Engineering an antibody Fv against a lactococcin 972 family bacteriocin

The target, a Streptomyces bacteriocin: MAKVAVTASVLLAGMAVATPAQAASGVTRGHIGCFNYSYGDGISTTTVYFHNICKHTATINIWWKDGRIDYMRAATVKANGKGHLKHTGSIKSIYG

The starting Fv: VH: QVQLVESGGGVVKPGGSLRVSCVVSGFTFSVYWMHWVRQAPGKGLEWVSSINQDGSYTNYAESVKGRFTISRDNAKNSLYLQMNSLRAEDTAVYYCARIRLTDNDYGADDPWGQGTLVTVSS VL: QAVVTQPPSVSGAPGQRVIISCTGSGSNIGVGDEVHWYQQLPGTAPKLLIYGNNKRASGVPDRFSGSKSGTSASLAITGLQAEDEADYYCQSVGRNNVIVFGGGTKLTVL

This is the structural model for those sequences.
């Protein structure tokens, strides 16, 4: 069971802002909108794992930064669905 | 039944403006990214513009940047493309499409409409 | 230039195998960049065939397969049938999050 535990509370009404918890051992955990997410401190690539905890389909949007180049990818995830996205770079932002 | 129905195409002179629309049914429009893709007669597919689920992010092909504006109205299940300063090379069938960005996207397919023809000629 | 290149045409006889290539130029088919394939029958809108490099869309027979290696991708069609005659496009996401279609490949069934 992958449980993303965060130490900071986030308001669940609509326009939630991601509040990543400080991670032990280089793992960042957080939540935004319908998604709990986590990622490690990658040097060349970063994989974001996510879980849609809502009872409806939702979309997570992830930005990586690799030098001056930004990469955006998105996943539309069914209710209670899980997934992951990997790309070169580090995480710039997550929007859900 | 999933449907994407484009409308608003027609004949317009160079320098003119036209707005094409797409009405969506059969899926939850508001949770998906939506796209415009065009195809000139006898030519290949060319991406035009993308908009994310709530309209907070938009992107455009370089050939249309500054002239075209994508927008959506989730309450009306509608996608729009406002085309200004039209040129002969904008002549194409314009498709409204839900395009899968990654293999994590929900759904069995990536539905496209049947397109609406925009002709730019003097 | 964020261009992906396809041969303009390929042909095969019924029952044969054909391969349609999709070759990246620049940084549009790399690590984390997925390639999708669309089939466009004459007079119709494109239909998703392969997504995520190698996964078949709903209802697509397993004689269609995809692969990606390095900065290139391939669509393979085995057991070629007359109804496979169509245009085929690969699609990726390039720099600055632009969606890139290949130029298209016309498949002729002889």
């Amino acid at each position: 069971m992958a449980k993303v535990a965060v130490t900071a509370s986030v308001l669940l009404a609509g326009m939630a802002v991601a509040t990543p918890a400080q991670a032990a051992s280089g793992v960042t955990r957080g939540h935004i909108g319908c998604f709990n997410y986590s990622y490690g401190d990658g040097i060349s690539t970063t994989t974001v794992y996510f879980h849609n905890i809502c009872k409806h389909t939702a979309t997570i949007n992830i930005w990586w930064k690799d030098g001056r180049i930004d990469y955006m990818r998105a996943a539309t995830v069914k209710a209670n669905g899980k997934g992951h996205l990997k790309h070169t770079g580090s995480i710039k932002s997550i929007y859900g | 039944q999933v449907q994407l129905v484009e409308s608003g195409g027609g004949v317009v002179k160079p320098g003119g403006s036209l707005r094409v629309s797409c009405v969506v049914s059969g899926f939850t429009f508001s949770v998906y990214w939506m796209h415009w893709v065009r195809q000139a007669p006898g030519k290949g597919l060319e991406w035009v513009s993308s908009i994310n689920q709530d309209g907070s992010y938009t992107n455009y092909a370089e050939s249309v940047k500054g002239r075209f504006t994508i927008s959506r109205d989730n309450a009306k299940n509608s996608l729009y493309l406002q085309m200004n300063s039209l040129r002969a090379e904008d002549t194409a069938v314009y498709y409204c499409a839900r395009i899968r960005l990654t293999d994590n996207d929900y759904g069995a397919d990536d539905p496209w409409g049947q397109g609406t023809l925009v002709t730019v000629s003097s | 230039q964020a261009v992906v290149t396809q041969p303009p045409s390929v042909s095969g006889a019924p029952g044969q195998r054909v391969i349609i290539s999709c070759t990246g130029s620049g940084s549009n088919i790399g690590v984390g960049d997925e390639v999708h394939w669309y089939q466009q029958l004459p007079g119709t809108a494109p239909k998703l065939l392969i997504y995520g490099n190698n996964k078949r869309a709903s209802g697509v027979p397993d004689r269609f397969s995809g692969s990606k290696s390095g900065t290139s991708a391939s669509l393979a069609i085995t057991g070629l049938q007359a109804e496979d005659e169509a245009d085929y496009y690969c699609q990726s996401v390039g720099r600055n999050n632009v969606i890139v279609f290949g130029g298209g490949t016309k498949l002729t069934v002889l």

The site consists mostly of strands. Heavy CDR1 and CDR2 meet target T57 to W63, heavy CDR3 follows target R73 to K78, and the light chain gathers around target R73. Every structure here is computed, and every outcome reflects a predicted interface score, not a measurement. Numbering is sequential along each chain. Antibody residues are marked heavy or light, and the rest are the target's. The parent is the best design so far.

1. Heavy T102->S and heavy Y106->D shrink side chains lying against R73 and L85, and T76 and K78, respectively. The mutant is superior by the score and becomes the parent. The serine keeps a hydrogen bond to the A74 backbone, and the aspartate forms one to the K78 backbone. Either reduced crowding or an acid near lysine could help.

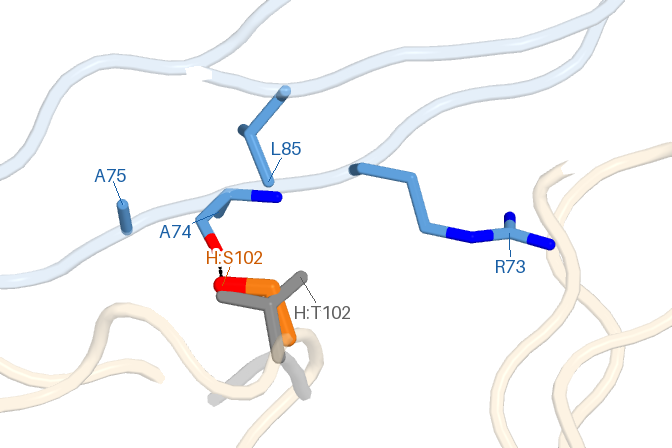
Heavy T102->S, with the old side chain gray, the new one orange, and target R73, A74 and L85 blue. Dashes in these pictures mark polar contacts in a single prediction; the text follows the consensus of the predictions, so the two can differ.

2. Heavy S102->W, heavy D105->P and light N97->L replace residues that bond to A74, graze T76 and bond to M72, respectively. By the score, this mutant is far inferior. No reliable pose emerges, so contacts cannot explain why.

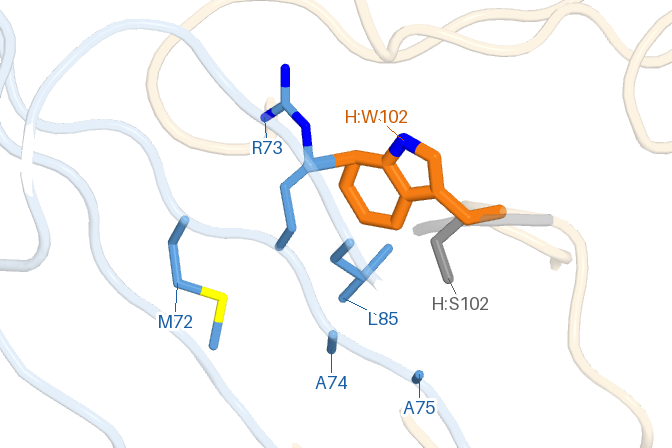
Heavy S102->W with target R73, A74 and L85.

3. Heavy L101->Y, heavy D106->L and light V93->D alter contacts with A74, K78 and R73. The result is inferior by the score. The tyrosine meets M72 and the leucine meets T76 and K78, but the aspartate loses R73 despite their opposite charges. Lost hydrogen bonds to R73 and K78 may be responsible.

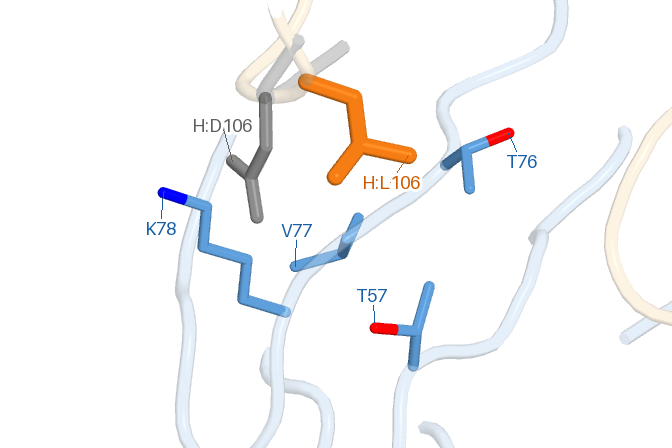
Heavy D106->L with target T76, V77 and K78.

4. Heavy Y32->N removes a ring from T76, heavy W33->V removes one touching N61, M72 and A74, and light S27->V changes a residue grazing Y71. The score rates the mutant inferior. The new residues make faint contact at most, suggesting that the aromatic surfaces or the tryptophan's hydrogen bond to N61 matter.

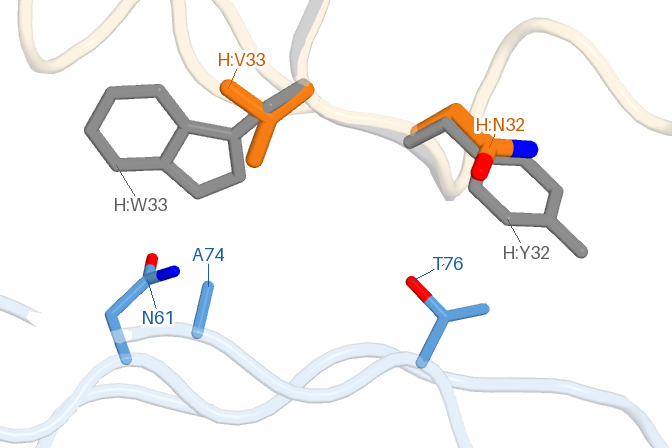
Heavy W33->V and heavy Y32->N with target N61, A74 and T76, the parent overlaid on the new pose.

5. Heavy Y57->K and heavy L101->P replace residues resting on W63 and A74. This pair is far inferior by the score. The lysine finds no steady partner, and the proline only brushes R73 and A74. Lost packing is a likely cause, and proline may also distort the loop.

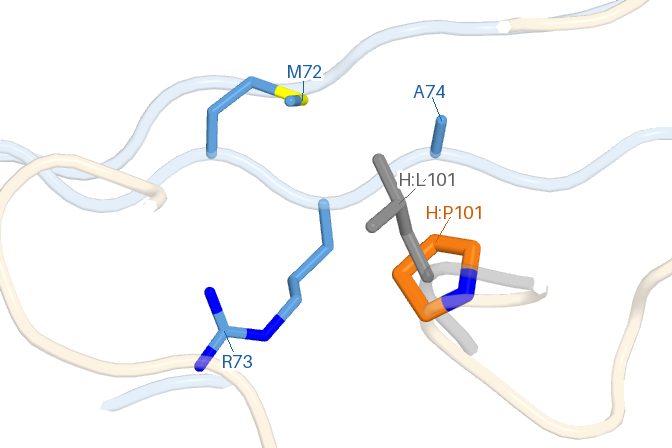
Heavy L101->P with target M72, R73 and A74.

6. Heavy Y32->L changes the ring on T76, while heavy Q53->R replaces an amide hydrogen-bonded to T59 and N61. The mutant proves far inferior by the score. Its pose is too uncertain to interpret, though arginine may be too long to reproduce those bonds.

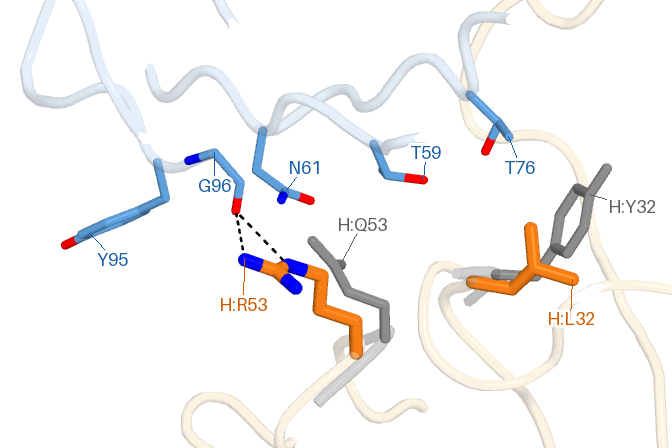
Heavy Q53->R and heavy Y32->L with target T59, N61 and T76.

7. Heavy L101->D and heavy S102->F change two neighbors of A74. By the score, the combination is far inferior. The aspartate bonds to the A74 backbone and the phenylalanine meets A75 and L85, but heavy Q53 loses its bond to N61. Burying a charge or accommodating a ring may cost more than these contacts return.

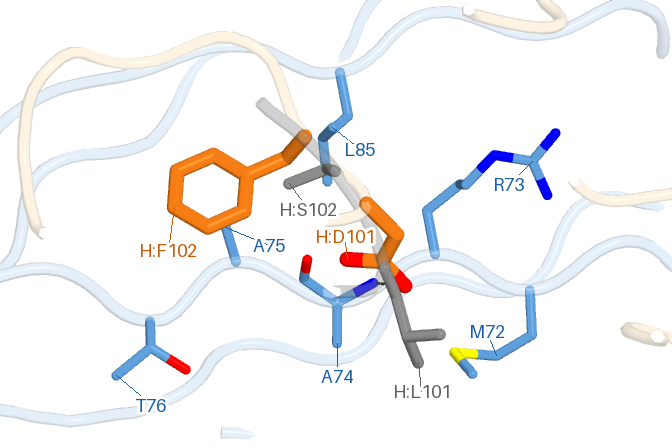
Heavy S102->F and heavy L101->D with target A74, A75 and L85.

8. Heavy D54->F, light D33->E and light R95->W replace, respectively, the partners of target Y95, of R73 and H87, and of I69 and Y71. The mutant is comparable by the score, and the parent stays. The phenylalanine meets G96, the glutamate preserves the R73 salt bridge, and the tryptophan retains Y71. The lost hydrogen bonds to target Y95 and H87 seem dispensable or compensated.

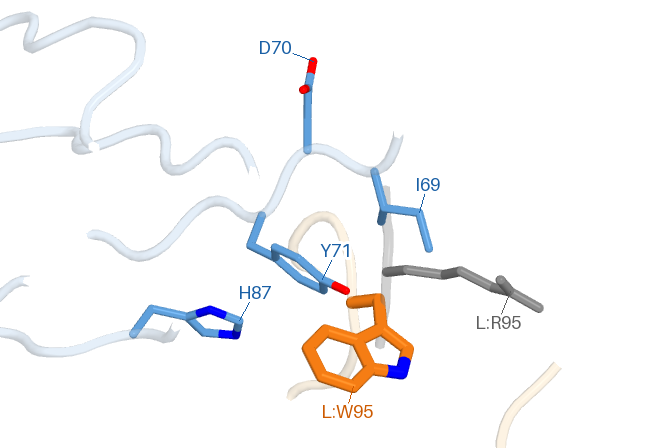
Light R95->W with target I69, D70 and Y71.

9. Heavy H103 and heavy N107 enter through heavy D103->H and heavy G107->N, at positions without steady contacts, while light G32->D replaces a glycine grazing R73, K86 and H87. This mutant is superior by the score, and all three replacements carry forward. Light D32 rests on H87 and hydrogen-bonds to both the backbone and side chain of T88. The other two make only glancing contacts, but heavy N104 gains a backbone bond to T76. Both the new anchor and a better seated loop may contribute.

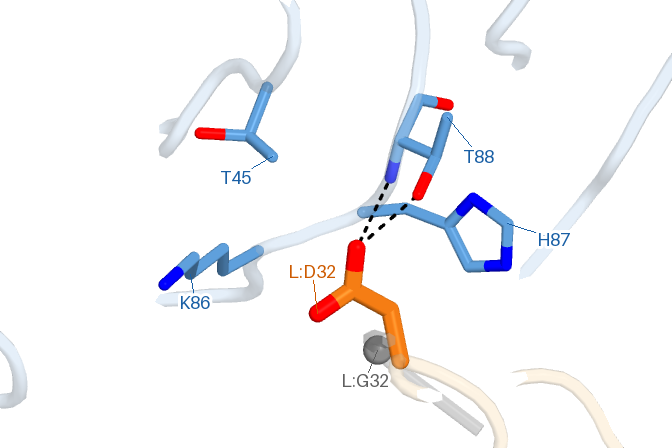
Light G32->D with target K86, H87 and T88.

10. Heavy S56->Y and light G94->D enlarge residues that skim target Y95 and Y71. The score marks the mutant inferior. The tyrosine lies against target M15 and Y95, and the aspartate's backbone bonds to R73. However, heavy N104 loses its T76 bond and heavy S102 leaves L85, so peripheral gains may unsettle the center.

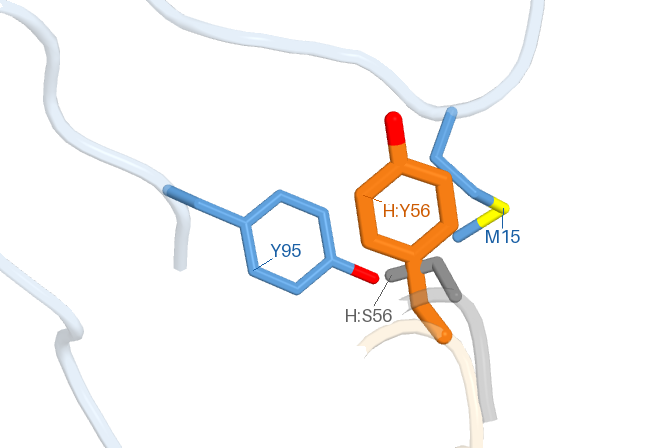
Heavy S56->Y with target M15 and Y95.

11. Heavy D54->N changes a partner of target Y95, heavy N104->F replaces an amide touching F50, A75, T76, H84 and L85, and heavy D106->I replaces an acid along T76 to K78. Superior by the score, this mutant becomes the parent. Heavy N54 has no steady contact, but heavy F104 nestles among F50, A75, V77, K82 and G83, and heavy I106 lies on K78. Both keep backbone bonds to T76. Filling a largely nonpolar pocket is a plausible explanation, although no replacement is tested alone.

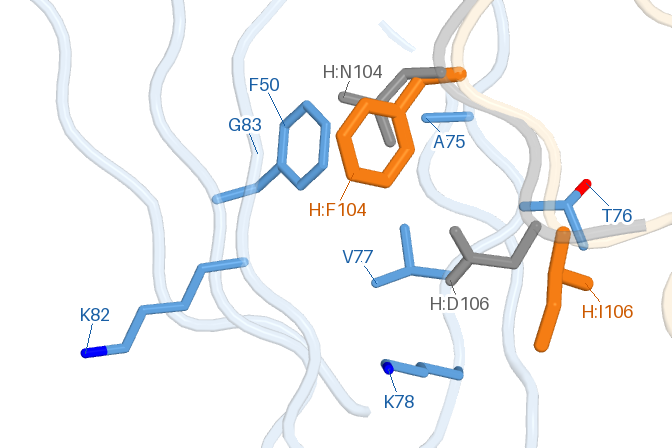
Heavy N104->F and heavy D106->I with target F50, A75, T76, V77 and K78.

12. Heavy W33->F alters the ring at N61 and M72, heavy H103->D a residue skimming H84 and L85, and heavy F104->V the ring in the F50 pocket. The outcome is far inferior by the score. Heavy F33 cannot hydrogen-bond through its side chain, the aspartate is unengaged, and the valine loses V77, K82, G83 and the T76 bond. An underfilled pocket probably contributes.

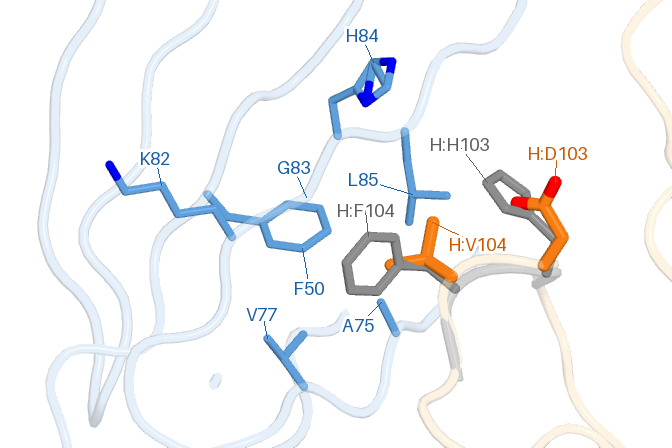
Heavy F104->V and heavy H103->D with target F50, V77, H84 and L85.

13. Heavy H103->D, beside H84 and L85, now accompanies light E34->D and light I99->L, at positions lacking steady contacts. By the score, the mutant is inferior. The new residues scarcely reach the target, yet heavy L101 and heavy F104 lose their backbone bonds to A74 and T76. This suggests an indirect effect on loop shape.

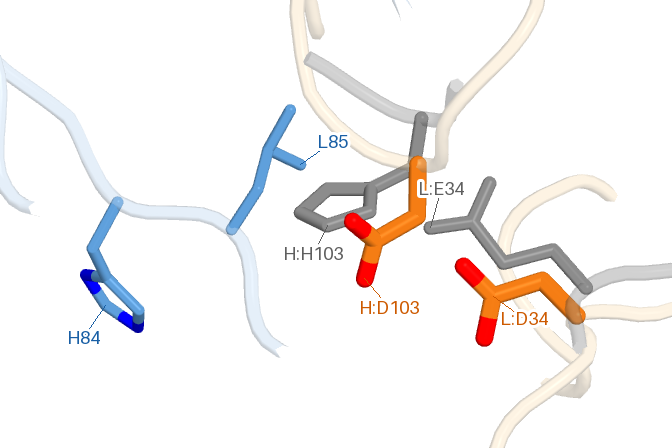
Heavy H103->D and light E34->D with target H84 and L85.

14. Heavy S102->R replaces a partner of A74 and L85, heavy I106->T a partner of T76 and K78, and light G94->M a glycine grazing Y71 and R73. The score places the mutant as far inferior. The pose shifts, the threonine only skims T76, the methionine is unengaged, and backbone pairing with A74 and T76 disappears. The arginine sits near R73, so repulsion may compound its bulk.

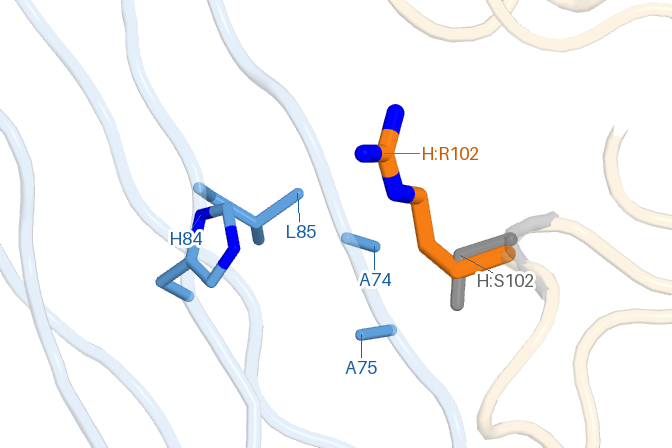
Heavy S102->R with target A74, A75 and L85, the parent overlaid on the new pose.

15. Heavy H103->D, heavy F104->T and heavy N107->D change residues beside H84, in the F50 pocket and beside T76. Together they are far inferior by the score. Heavy D107 gains a salt bridge to K78, but heavy D103 is unengaged and the threonine retains only A75. The ion pair apparently cannot repay the lost packing and backbone pairing.

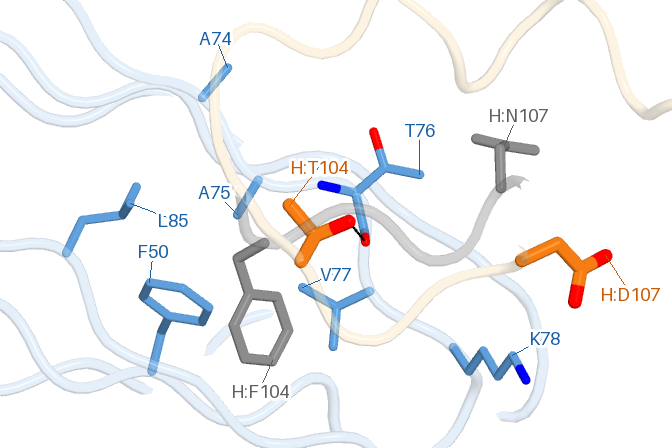
Heavy F104->T and heavy N107->D with target F50, A75, T76 and K78.

16. Heavy F104->Y and heavy I106->S introduce hydroxyls at the F50 pocket and the K78 contact. This mutant is inferior by the score. The tyrosine stays against F50 but loses V77, K82 and its T76 bond, while the serine keeps its T76 bond and releases K78. The pocket may accommodate the extra hydroxyl poorly, though either replacement could be responsible.

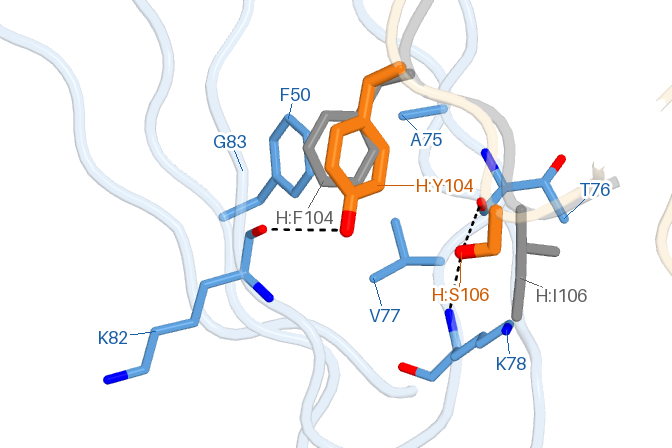
Heavy F104->Y and heavy I106->S with target F50, T76, V77 and K78.

17. Heavy L101->I, heavy F104->R and light D32->G alter contacts with A74, the F50 pocket, and H87 and T88. By the score, the mutant is far inferior. The isoleucine moves to R73, the arginine leaves F50 and bonds to H84, and the glycine gives up T88. Disturbing several anchors at once probably explains the loss.

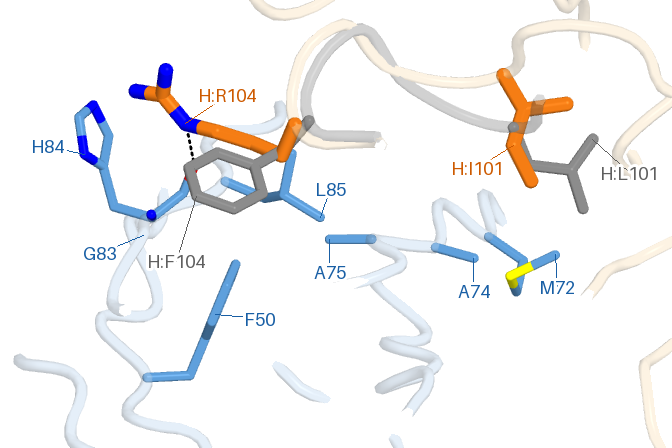
Heavy F104->R and heavy L101->I with target F50, A74, A75 and H84.

The best design is mutant 11, far superior to the start by the score and with a confidently predicted interface. It carries heavy D54->N, T102->S, D103->H, N104->F, Y106->I and G107->N, together with light G32->D.

Its sequence: VH: QVQLVESGGGVVKPGGSLRVSCVVSGFTFSVYWMHWVRQAPGKGLEWVSSINQNGSYTNYAESVKGRFTISRDNAKNSLYLQMNSLRAEDTAVYYCARIRLSHFDINADDPWGQGTLVTVSS VL: QAVVTQPPSVSGAPGQRVIISCTGSGSNIGVDDEVHWYQQLPGTAPKLLIYGNNKRASGVPDRFSGSKSGTSASLAITGLQAEDEADYYCQSVGRNNVIVFGGGTKLTVL

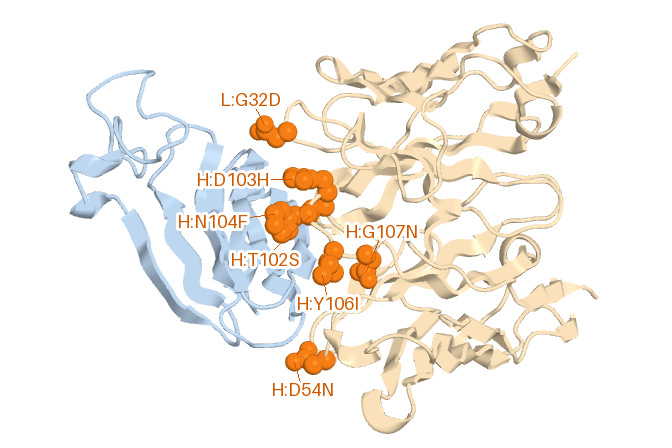
The final complex, with the target pale blue, the Fv pale orange, and side chains that differ from the start as orange spheres.

The predictions favor a heavy CDR3 whose backbone pairs with target A74 and T76. That loop does best with leucine at heavy 101, a small serine at heavy 102, phenylalanine at heavy 104 filling the F50 pocket, and isoleucine at heavy 106 against K78. Around it, the favored designs keep aromatic heavy Y32, W33 and Y57, the amide of heavy Q53 at target N61, and light V93 against target R73. Acids at light 32 and light 33 serve T88 and R73.

The predictions disfavor bulk at heavy 102, small or charged side chains at heavy 104, a return to aspartate at heavy 103, and new contacts gained at the expense of backbone pairing. Because every mutant combines replacements, each preference at a single position remains an inference.